Side-chain changes in an antibody Fv directed at archaeal eL33

A lysine on one of the target's strands marks this site, with binder loops meeting both its side chain and its backbone. The target is the archaeal large ribosomal subunit protein eL33, and the binder is an antibody Fv.

Target sequence: MEGIIKNYRRGRHTQNVRQAIIKVPNVKTKAQAFGLVGKKVRYTTSSGKIISGKIVDAHGDTGAVRAIFEKGLPGQAIGAKVEISE

Starting design: VH: QVQLVQSGAEVKKPGSSVKVSCKASGGTSIIEGTSWVRQAPGQGLEWMGGIMPALGTINYAQKFQGRVTITADESTSTAYMELSSLRSEDTAVYYCARTMFLLNSDEIEVIWGQGTMVTVSS VL: DIQMTQSPSTLSASVGDRVTITCRASQSIYFLLAWYQQKPGKAPKLLIYKGKILDSGVPSRFSGSGSGTEFTLTISSLQPDDFATYYCQQELTRVRTFGGGTKVEIK

Backbone model:
Amino acid sequence: MEGIIKNYRRGRHTQNVRQAIIKVPNVKTKAQAFGLVGKKVRYTTSSGKIISGKIVDAHGDTGAVRAIFEKGLPGQAIGAKVEISE
Amino acid sequence: QVQLVQSGAEVKKPGSSVKVSCKASGGTSIIEGTSWVRQAPGQGLEWMGGIMPALGTINYAQKFQGRVTITADESTSTAYMELSSLRSEDTAVYYCARTMFLLNSDEIEVIWGQGTMVTVSS
Amino acid sequence: DIQMTQSPSTLSASVGDRVTITCRASQSIYFLLAWYQQKPGKAPKLLIYKGKILDSGVPSRFSGSGSGTEFTLTISSLQPDDFATYYCQQELTRVRTFGGGTKVEIK
Repeated sequence: MEGIIKNYRRGRHTQNVRQAIIKVPNVKTKAQAFGLVGKKVRYTTSSGKIISGKIVDAHGDTGAVRAIFEKGLPGQAIGAKVEISE
Repeated sequence: QVQLVQSGAEVKKPGSSVKVSCKASGGTSIIEGTSWVRQAPGQGLEWMGGIMPALGTINYAQKFQGRVTITADESTSTAYMELSSLRSEDTAVYYCARTMFLLNSDEIEVIWGQGTMVTVSS
Repeated sequence: DIQMTQSPSTLSASVGDRVTITCRASQSIYFLLAWYQQKPGKAPKLLIYKGKILDSGVPSRFSGSGSGTEFTLTISSLQPDDFATYYCQQELTRVRTFGGGTKVEIK
């Protein structure tokens, strides 16, 4: 399934943007968002590189999720699609 | 495979503080959170608090708010729990539990430390 | 904090029995419940998460069901290794809470 990166969060002591808020179409409730915890996410850069991450939490009450990526996301990742597997 | 090793048993006087460590060894997840759970002799499990450094979140059970401080050092894969103003009721085994999100697995792993006995007596 | 109430507190059973343990939440937690097993002197072991998903390596005789405020753990045919204390834990809020536990004893 696909999601859209809505926002970024940086680590306390780094400039790398590893945390992202993701909106997932057809996921509208906090319970549905928690159902996605543990799923893999993949962001594909413009050069075709894949940055992998995991959904680790719900965000808010309307179905958004928080994901942590293995590396910082580039600035153009806001508004970009991500692949959510499984 | 990851193991959690906790610091050793402690005997404390009422009114003092204790700080228990929980170190991951044998590899680590990129993404992990640590919870602290205690169990008084003959009693059930009591969740105290948890930290997820990558999210920047720390949460405490209401019963322990104001007395417990949970921290983590990501560079050493070690979490800490400090409980202040100790009372005899705080005598318990203190466990850490780590939830790990593995990038090459669809499962969440939960690993527990061996427990740390803290005895509060005068 | 969400309160979790387990029943019964103690249960006597024989090998081969079907065992059912109930957990009730003070508010809806949807399907967001875990079950843990603990033996004396050992750390708890995760059995079930998200209400019904078995953790890796957990025998299929264990199952979880329920949603909202009421959940059950079922052991379809009790084995000697299953005499232990079982705890539920709600997973809805970041402040987790455990039930009071159910000790399953040999009859």

Every structure here, and every rise, fall or tie in affinity, is a computational estimate rather than a measurement. Numbering runs sequentially along each chain. Binder residues are marked VH or VL, and the lysine is target K54. Each step alters the current lead, initially the starting design, and is compared with it.

1. Problem: Is VL K52S a gain-of-affinity substitution? Solution: No, predicted affinity is essentially unchanged. Neither lysine nor serine at this CDR-L2 position keeps contact with the target, which probably explains why losing the charge matters little. The lysine stays.

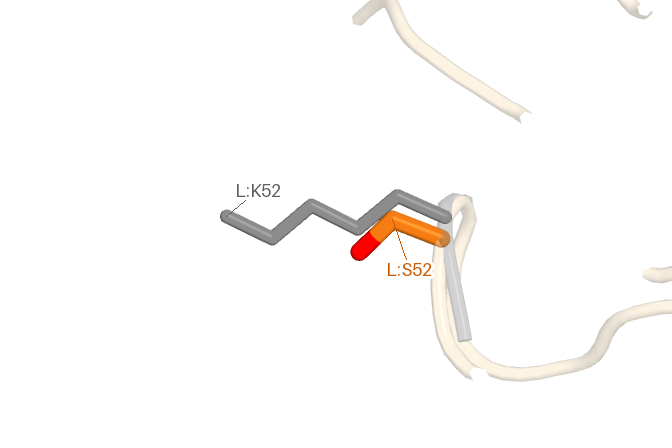
VL K52S, with the old side chain gray and the new one orange; target residues, blue in these close-ups, are too distant to appear. In every panel, a dashed line is a polar contact in that particular model; the text counts only contacts that most of the models share.

2. Problem: What's the verdict on VH I108L? Solution: Neutral, with predicted binding about the same. In CDR-H3, isoleucine rests against target V37 and G38, whereas leucine only grazes G38. VH I31 also loses contact with target K54. These contacts appear to contribute little, and the change is not kept.

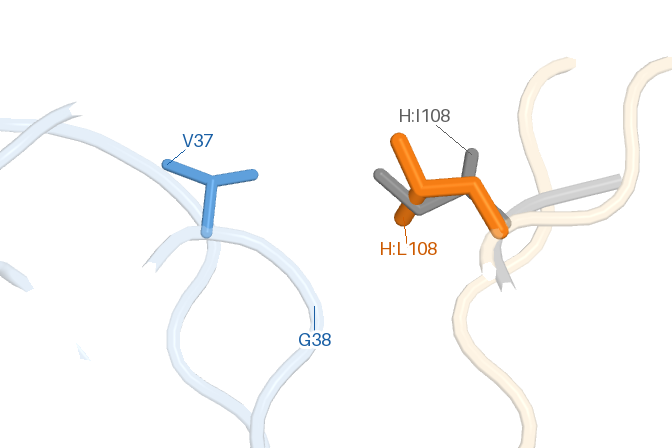
VH I108L beside target V37 and G38.

3. Problem: Does VH T28S/M52I/A54G/D106N weaken or strengthen the grip on the target? Solution: It strengthens the predicted grip, and this becomes the current lead. In CDR-H3, VH D106 only brushes the target, but asparagine hydrogen-bonds to the backbone of target K40 and E86. Removing a negative charge near E86 may help. In CDR-H2, VH M52I and A54G give up packing on target V56 and I68, respectively, while VH position 28 stays out of contact. VH I30 gains target G53 and K54, as VH I31 and L55 lose contacts. No single change can be credited.

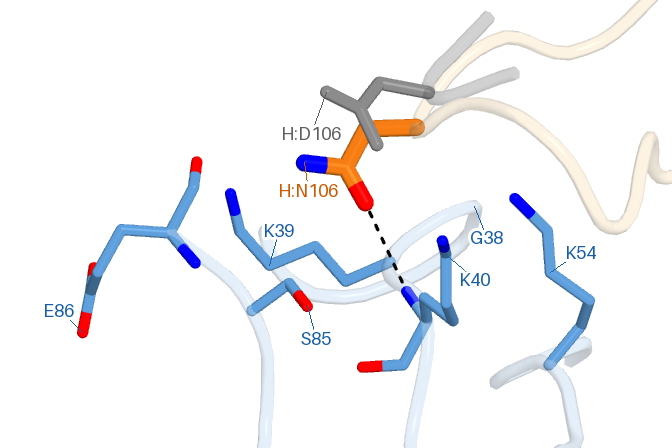
VH D106N among target G38, K39, K40, K54, S85 and E86.

4. Problem: Does VH I30E/L102P/V110I with VL F31N bring a gain of affinity? Solution: No, predicted affinity falls sharply, and the variant is dropped. No reliable bound arrangement emerges. In the current lead, VH I30 lies against target G53, K54 and I68, and VL F31 against target F34 and G35. VH L102 makes a backbone hydrogen bond to target K54, and VH V110 makes no lasting contact. Turning two hydrophobic contact residues polar is a plausible cause, though none is tested alone here.

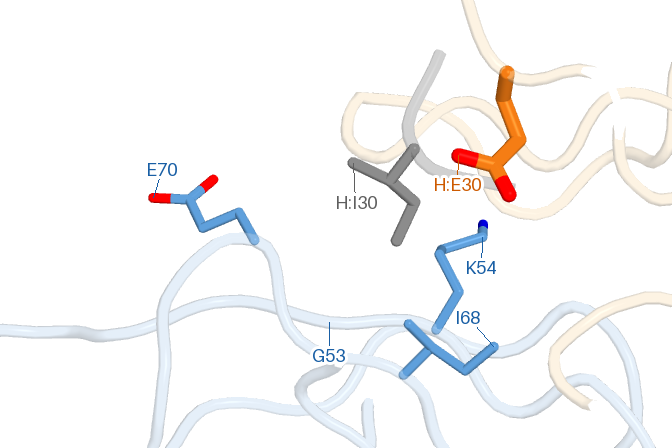
VH I30E overlaid on the earlier pose, with target G53, K54, I68 and E70.

5. Problem: What's the verdict on VH F101E? Solution: Unfavourable, with far weaker predicted binding, so phenylalanine stays. This CDR-H3 ring covers target V37, G38, K54 and V56, and with glutamate the complex cannot be modelled convincingly. Despite the lysine's charge, the patch seems to need a broad nonpolar face, and burying a carboxylate is costly.

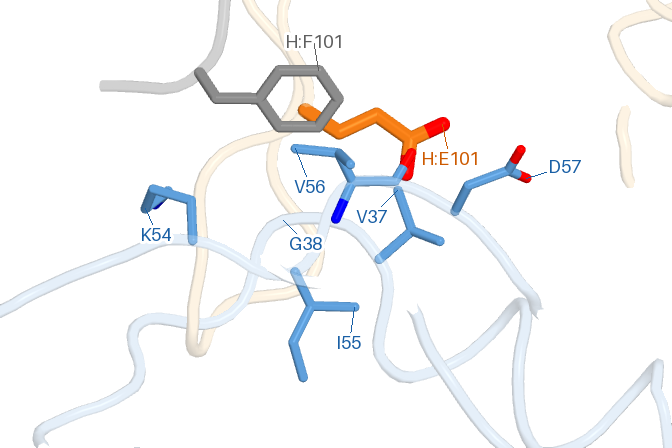
VH F101E overlaid on the earlier pose, with target V37, G38, K54, I55, V56 and D57.

6. Problem: Could you advise whether VH I30D/T57S loosens or tightens the grip? Solution: It greatly loosens the predicted grip and is discarded. The binder's placement becomes uncertain. VH T57 has no regular target partner, so suspicion falls on CDR-H1, where a short, charged side chain replaces the isoleucine covering target G53, K54 and I68.

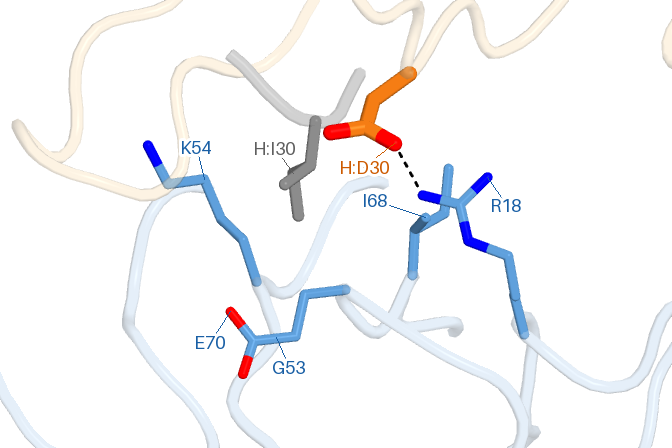
VH I30D with target R18, G53, K54, I68 and E70.

7. Problem: Is VH I30D/S105T a gain-of-affinity pair? Solution: No, computed affinity drops steeply, again without a dependable pose, and the current lead stands. VH S105 makes a backbone hydrogen bond to target K54, which threonine could in principle preserve. The change shared with step 6, VH I30D, is the likelier cause.

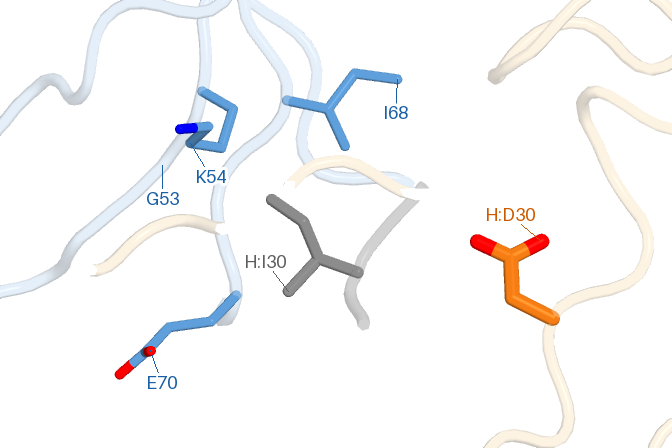
VH I30D overlaid on the earlier pose, with target G53, K54, I68 and E70.

8. Problem: What's the verdict on VH F101I? Solution: Unfavourable, with much weaker binding expected, so it is rejected. Isoleucine is hydrophobic, yet it yields no trustworthy complex either. Together with step 5, this suggests that spanning target V37, G38, K54 and V56 takes the size and flatness of a ring.

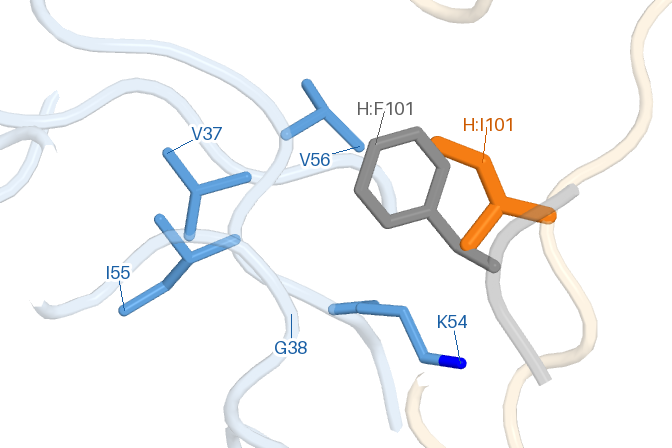
VH F101I with target V37, G38, K54, I55 and V56.

9. Problem: Does VH I30L/L55R/L103M with VL L92D weaken or strengthen the grip? Solution: It severely weakens the modelled grip and is not kept. No clear binding mode remains. Arginine replaces VH L55 beside target R66, risking repulsion, and aspartate replaces VL L92 against the hydrophobic target F34. VH I30L and L103M are milder, but both reshape side chains touching target G53. The blame cannot be divided.

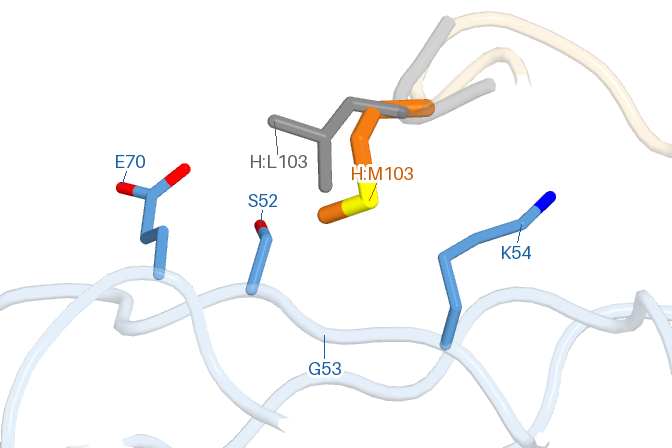
VH L103M overlaid on the earlier pose, with target S52, G53, K54 and E70.

10. Problem: Is VH T57S a gain-of-affinity substitution? Solution: Yes, predicted affinity improves, giving a new current lead. Neither residue at this CDR-H2 position holds a contact with the target, so contacts do not explain the gain. The result does point more firmly to VH I30D as the trouble in step 6.

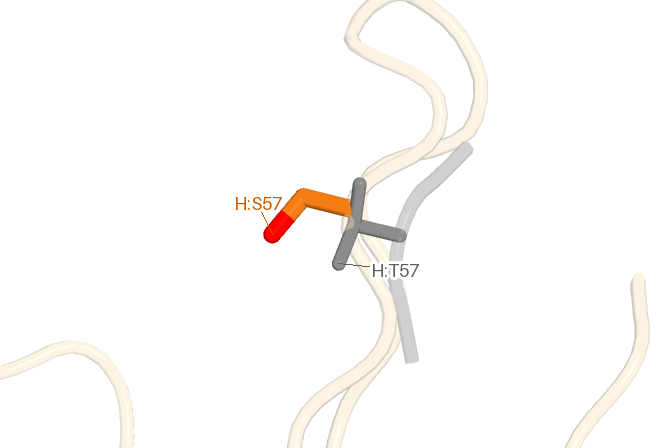
VH T57S, with no target residue near enough to draw.

11. Problem: What's the verdict on VH S105T? Solution: Neutral, with computed binding much the same, so serine stays. The backbone hydrogen bond to target K54 survives the added methyl group. VH N106 loses its bond to the backbone of target E86 at no evident cost.

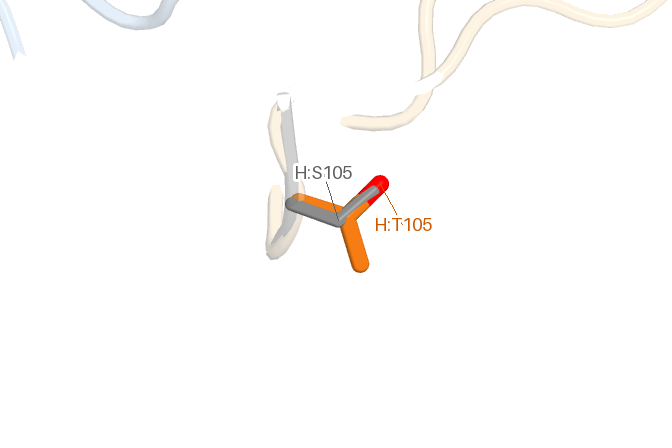
VH S105T, with no target residue drawn.

12. Problem: Could you advise whether VH N106L weakens or strengthens the grip? Solution: Neither, the predicted grip is essentially unchanged, and asparagine is retained. It touches target K39 and hydrogen-bonds to the backbone of K40 and E86, whereas leucine meets target E70 in a shifted pose. VH I30 moves from target G53 and K54 to R18, VH F101 trades target V37 for G53, and VH E32 nears the like-charged target D57. The asparagine's bonds appear replaceable.

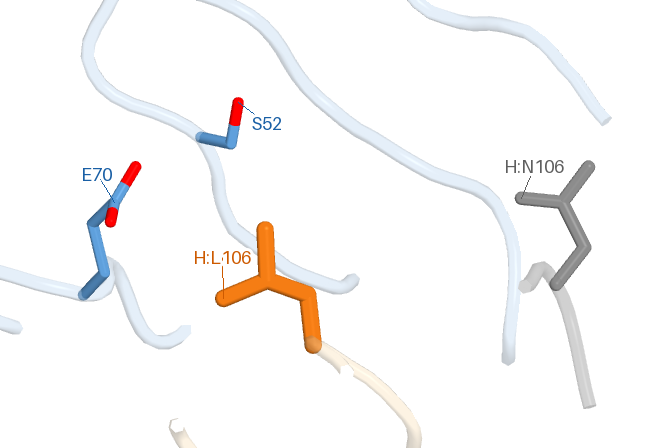
VH N106L near target S52 and E70, with the old binder overlaid on the new pose.

13. Problem: Does VH L102P with VL D55S bring a gain of affinity? Solution: Yes, modelled affinity rises, and the pair enters the current lead. Proline keeps the backbone hydrogen bond to target K54, and VH I108 regains its packing on target V37 and G38. VL position 55 is out of contact before and after. Proline may stiffen CDR-H3 in a useful shape, but neither change is isolated.

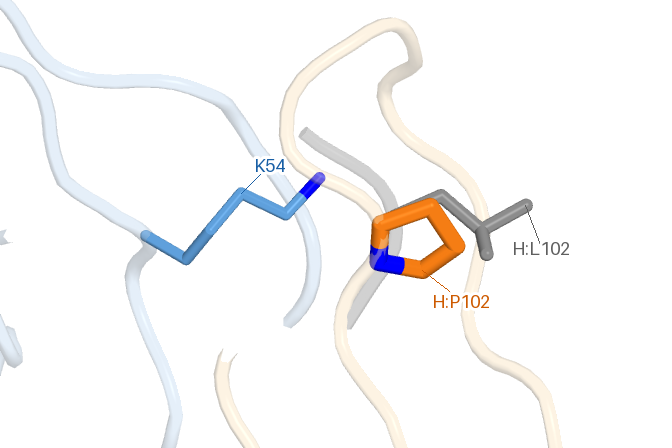
VH L102P beside target K54.

14. Problem: What's the verdict on VH G54A/L55F/S105V/N106S? Solution: Unfavourable, with far weaker predicted binding, so all are dropped. Much looks the same: VH position 54 still skims target Q19, position 55 meets target R9 and R66, and position 105 keeps its backbone bond to target K54. At VH 106, serine trades target K39 and K40 for a bond to the G38 backbone and contact with E86. VL F31 gains target A31, while VH E32 approaches target D57. That repulsion may contribute, but it also arises in neutral step 12, so the size of the loss is unexplained.

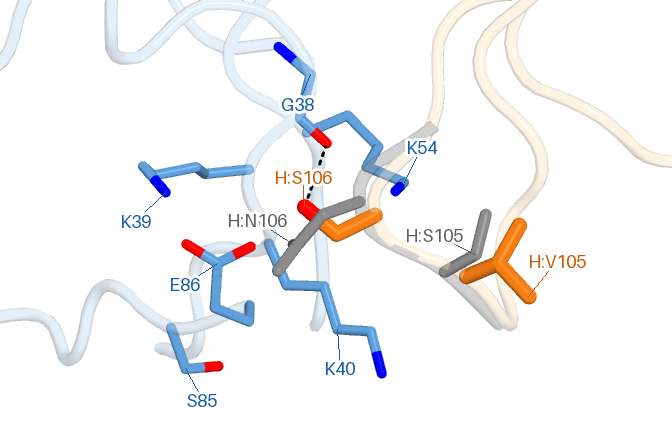
VH N106S and S105V with target G38, K39, K40, K54, S85 and E86.

15. Problem: On the current lead, does VH I30D/S105T loosen or tighten the grip? Solution: It loosens the predicted grip, though less drastically than in step 7, and is rejected. Aspartate abandons target G53, K54 and I68 and only brushes R18, while VH L103 loses target E70. Threonine keeps the backbone bond to target K54 and is neutral alone in step 11, so the lost isoleucine packing is the probable cause.

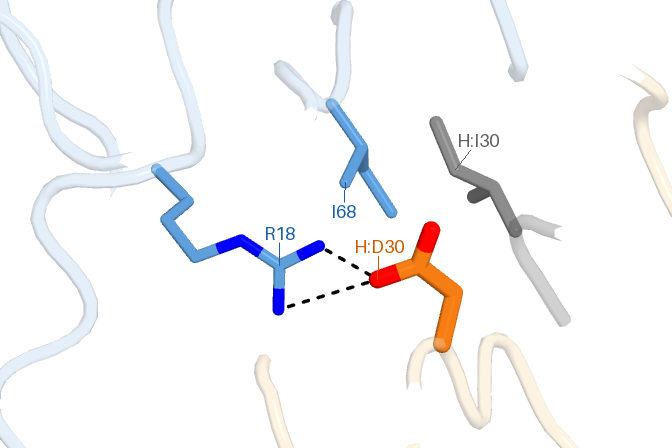
VH I30D near target R18 and I68, with the old binder overlaid on the new pose.

16. Problem: Is VH T34D/S105T a gain-of-affinity pair? Solution: No, expected affinity falls greatly, and the current lead stands. VH T105 again keeps the bond to target K54, and neither residue at VH 34 has a lasting target contact. Contacts offer no explanation, but a charge at the base of CDR-H1 may disturb the support for the binding loops.

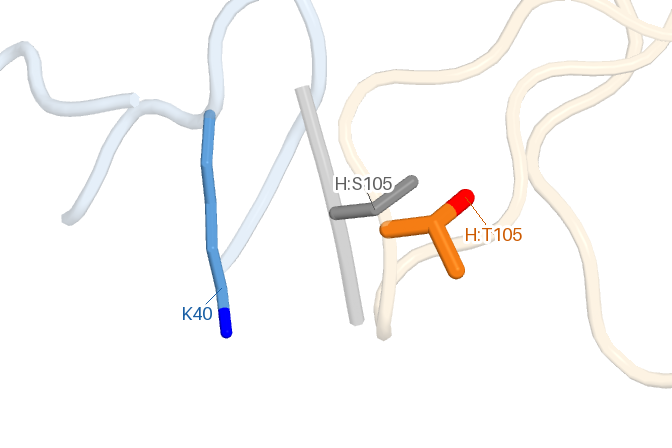
VH S105T near target K40.

The best design overall comes from step 13 and carries VH T28S/M52I/A54G/T57S/L102P/D106N and VL D55S. It is predicted to bind far better than the starting design, with moderate confidence in its modelled interface.

Final design: VH: QVQLVQSGAEVKKPGSSVKVSCKASGGSSIIEGTSWVRQAPGQGLEWMGGIIPGLGSINYAQKFQGRVTITADESTSTAYMELSSLRSEDTAVYYCARTMFPLNSNEIEVIWGQGTMVTVSS VL: DIQMTQSPSTLSASVGDRVTITCRASQSIYFLLAWYQQKPGKAPKLLIYKGKILSSGVPSRFSGSGSGTEFTLTISSLQPDDFATYYCQQELTRVRTFGGGTKVEIK

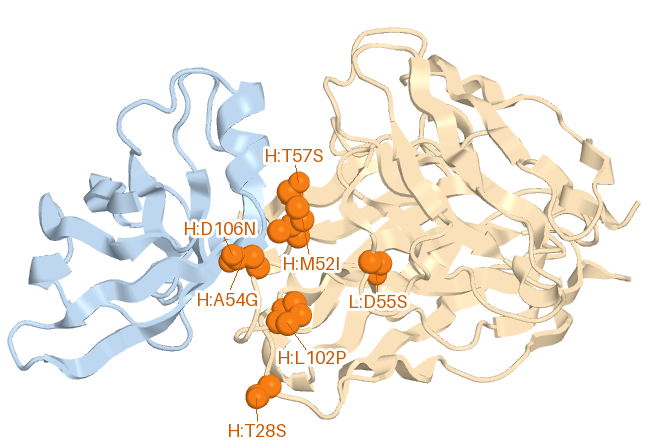
The final complex, with the target pale blue, the binder pale orange and side chains that differ from the start as orange spheres.

The predictions favour hydrophobic cover on both sides of target K54. The clearest preference is an aromatic ring at VH 101, over target V37, G38 and V56. Isoleucine at VH 30, against target G53 and I68, is also favoured, although never changed alone. VH 102 and 105 supply backbone hydrogen bonds to target K54 and allow some variety: leucine or proline at 102, serine or threonine at 105. VH 106 and 108 both tolerate leucine.

The final model also places VL F31, L32 and L92 around target F34, and VH L55 against target R9 and R66. VL K50 hydrogen-bonds to the backbone of target G35 and V37, and salt bridges join VH E32 to target R66 and VL R94 to target D57. None of these is tested separately.

The predictions argue against replacing the VH 101 ring with an acidic or smaller aliphatic side chain, against acids at VH 30 and probably VH 34, and, more tentatively, against polar residues facing target F34.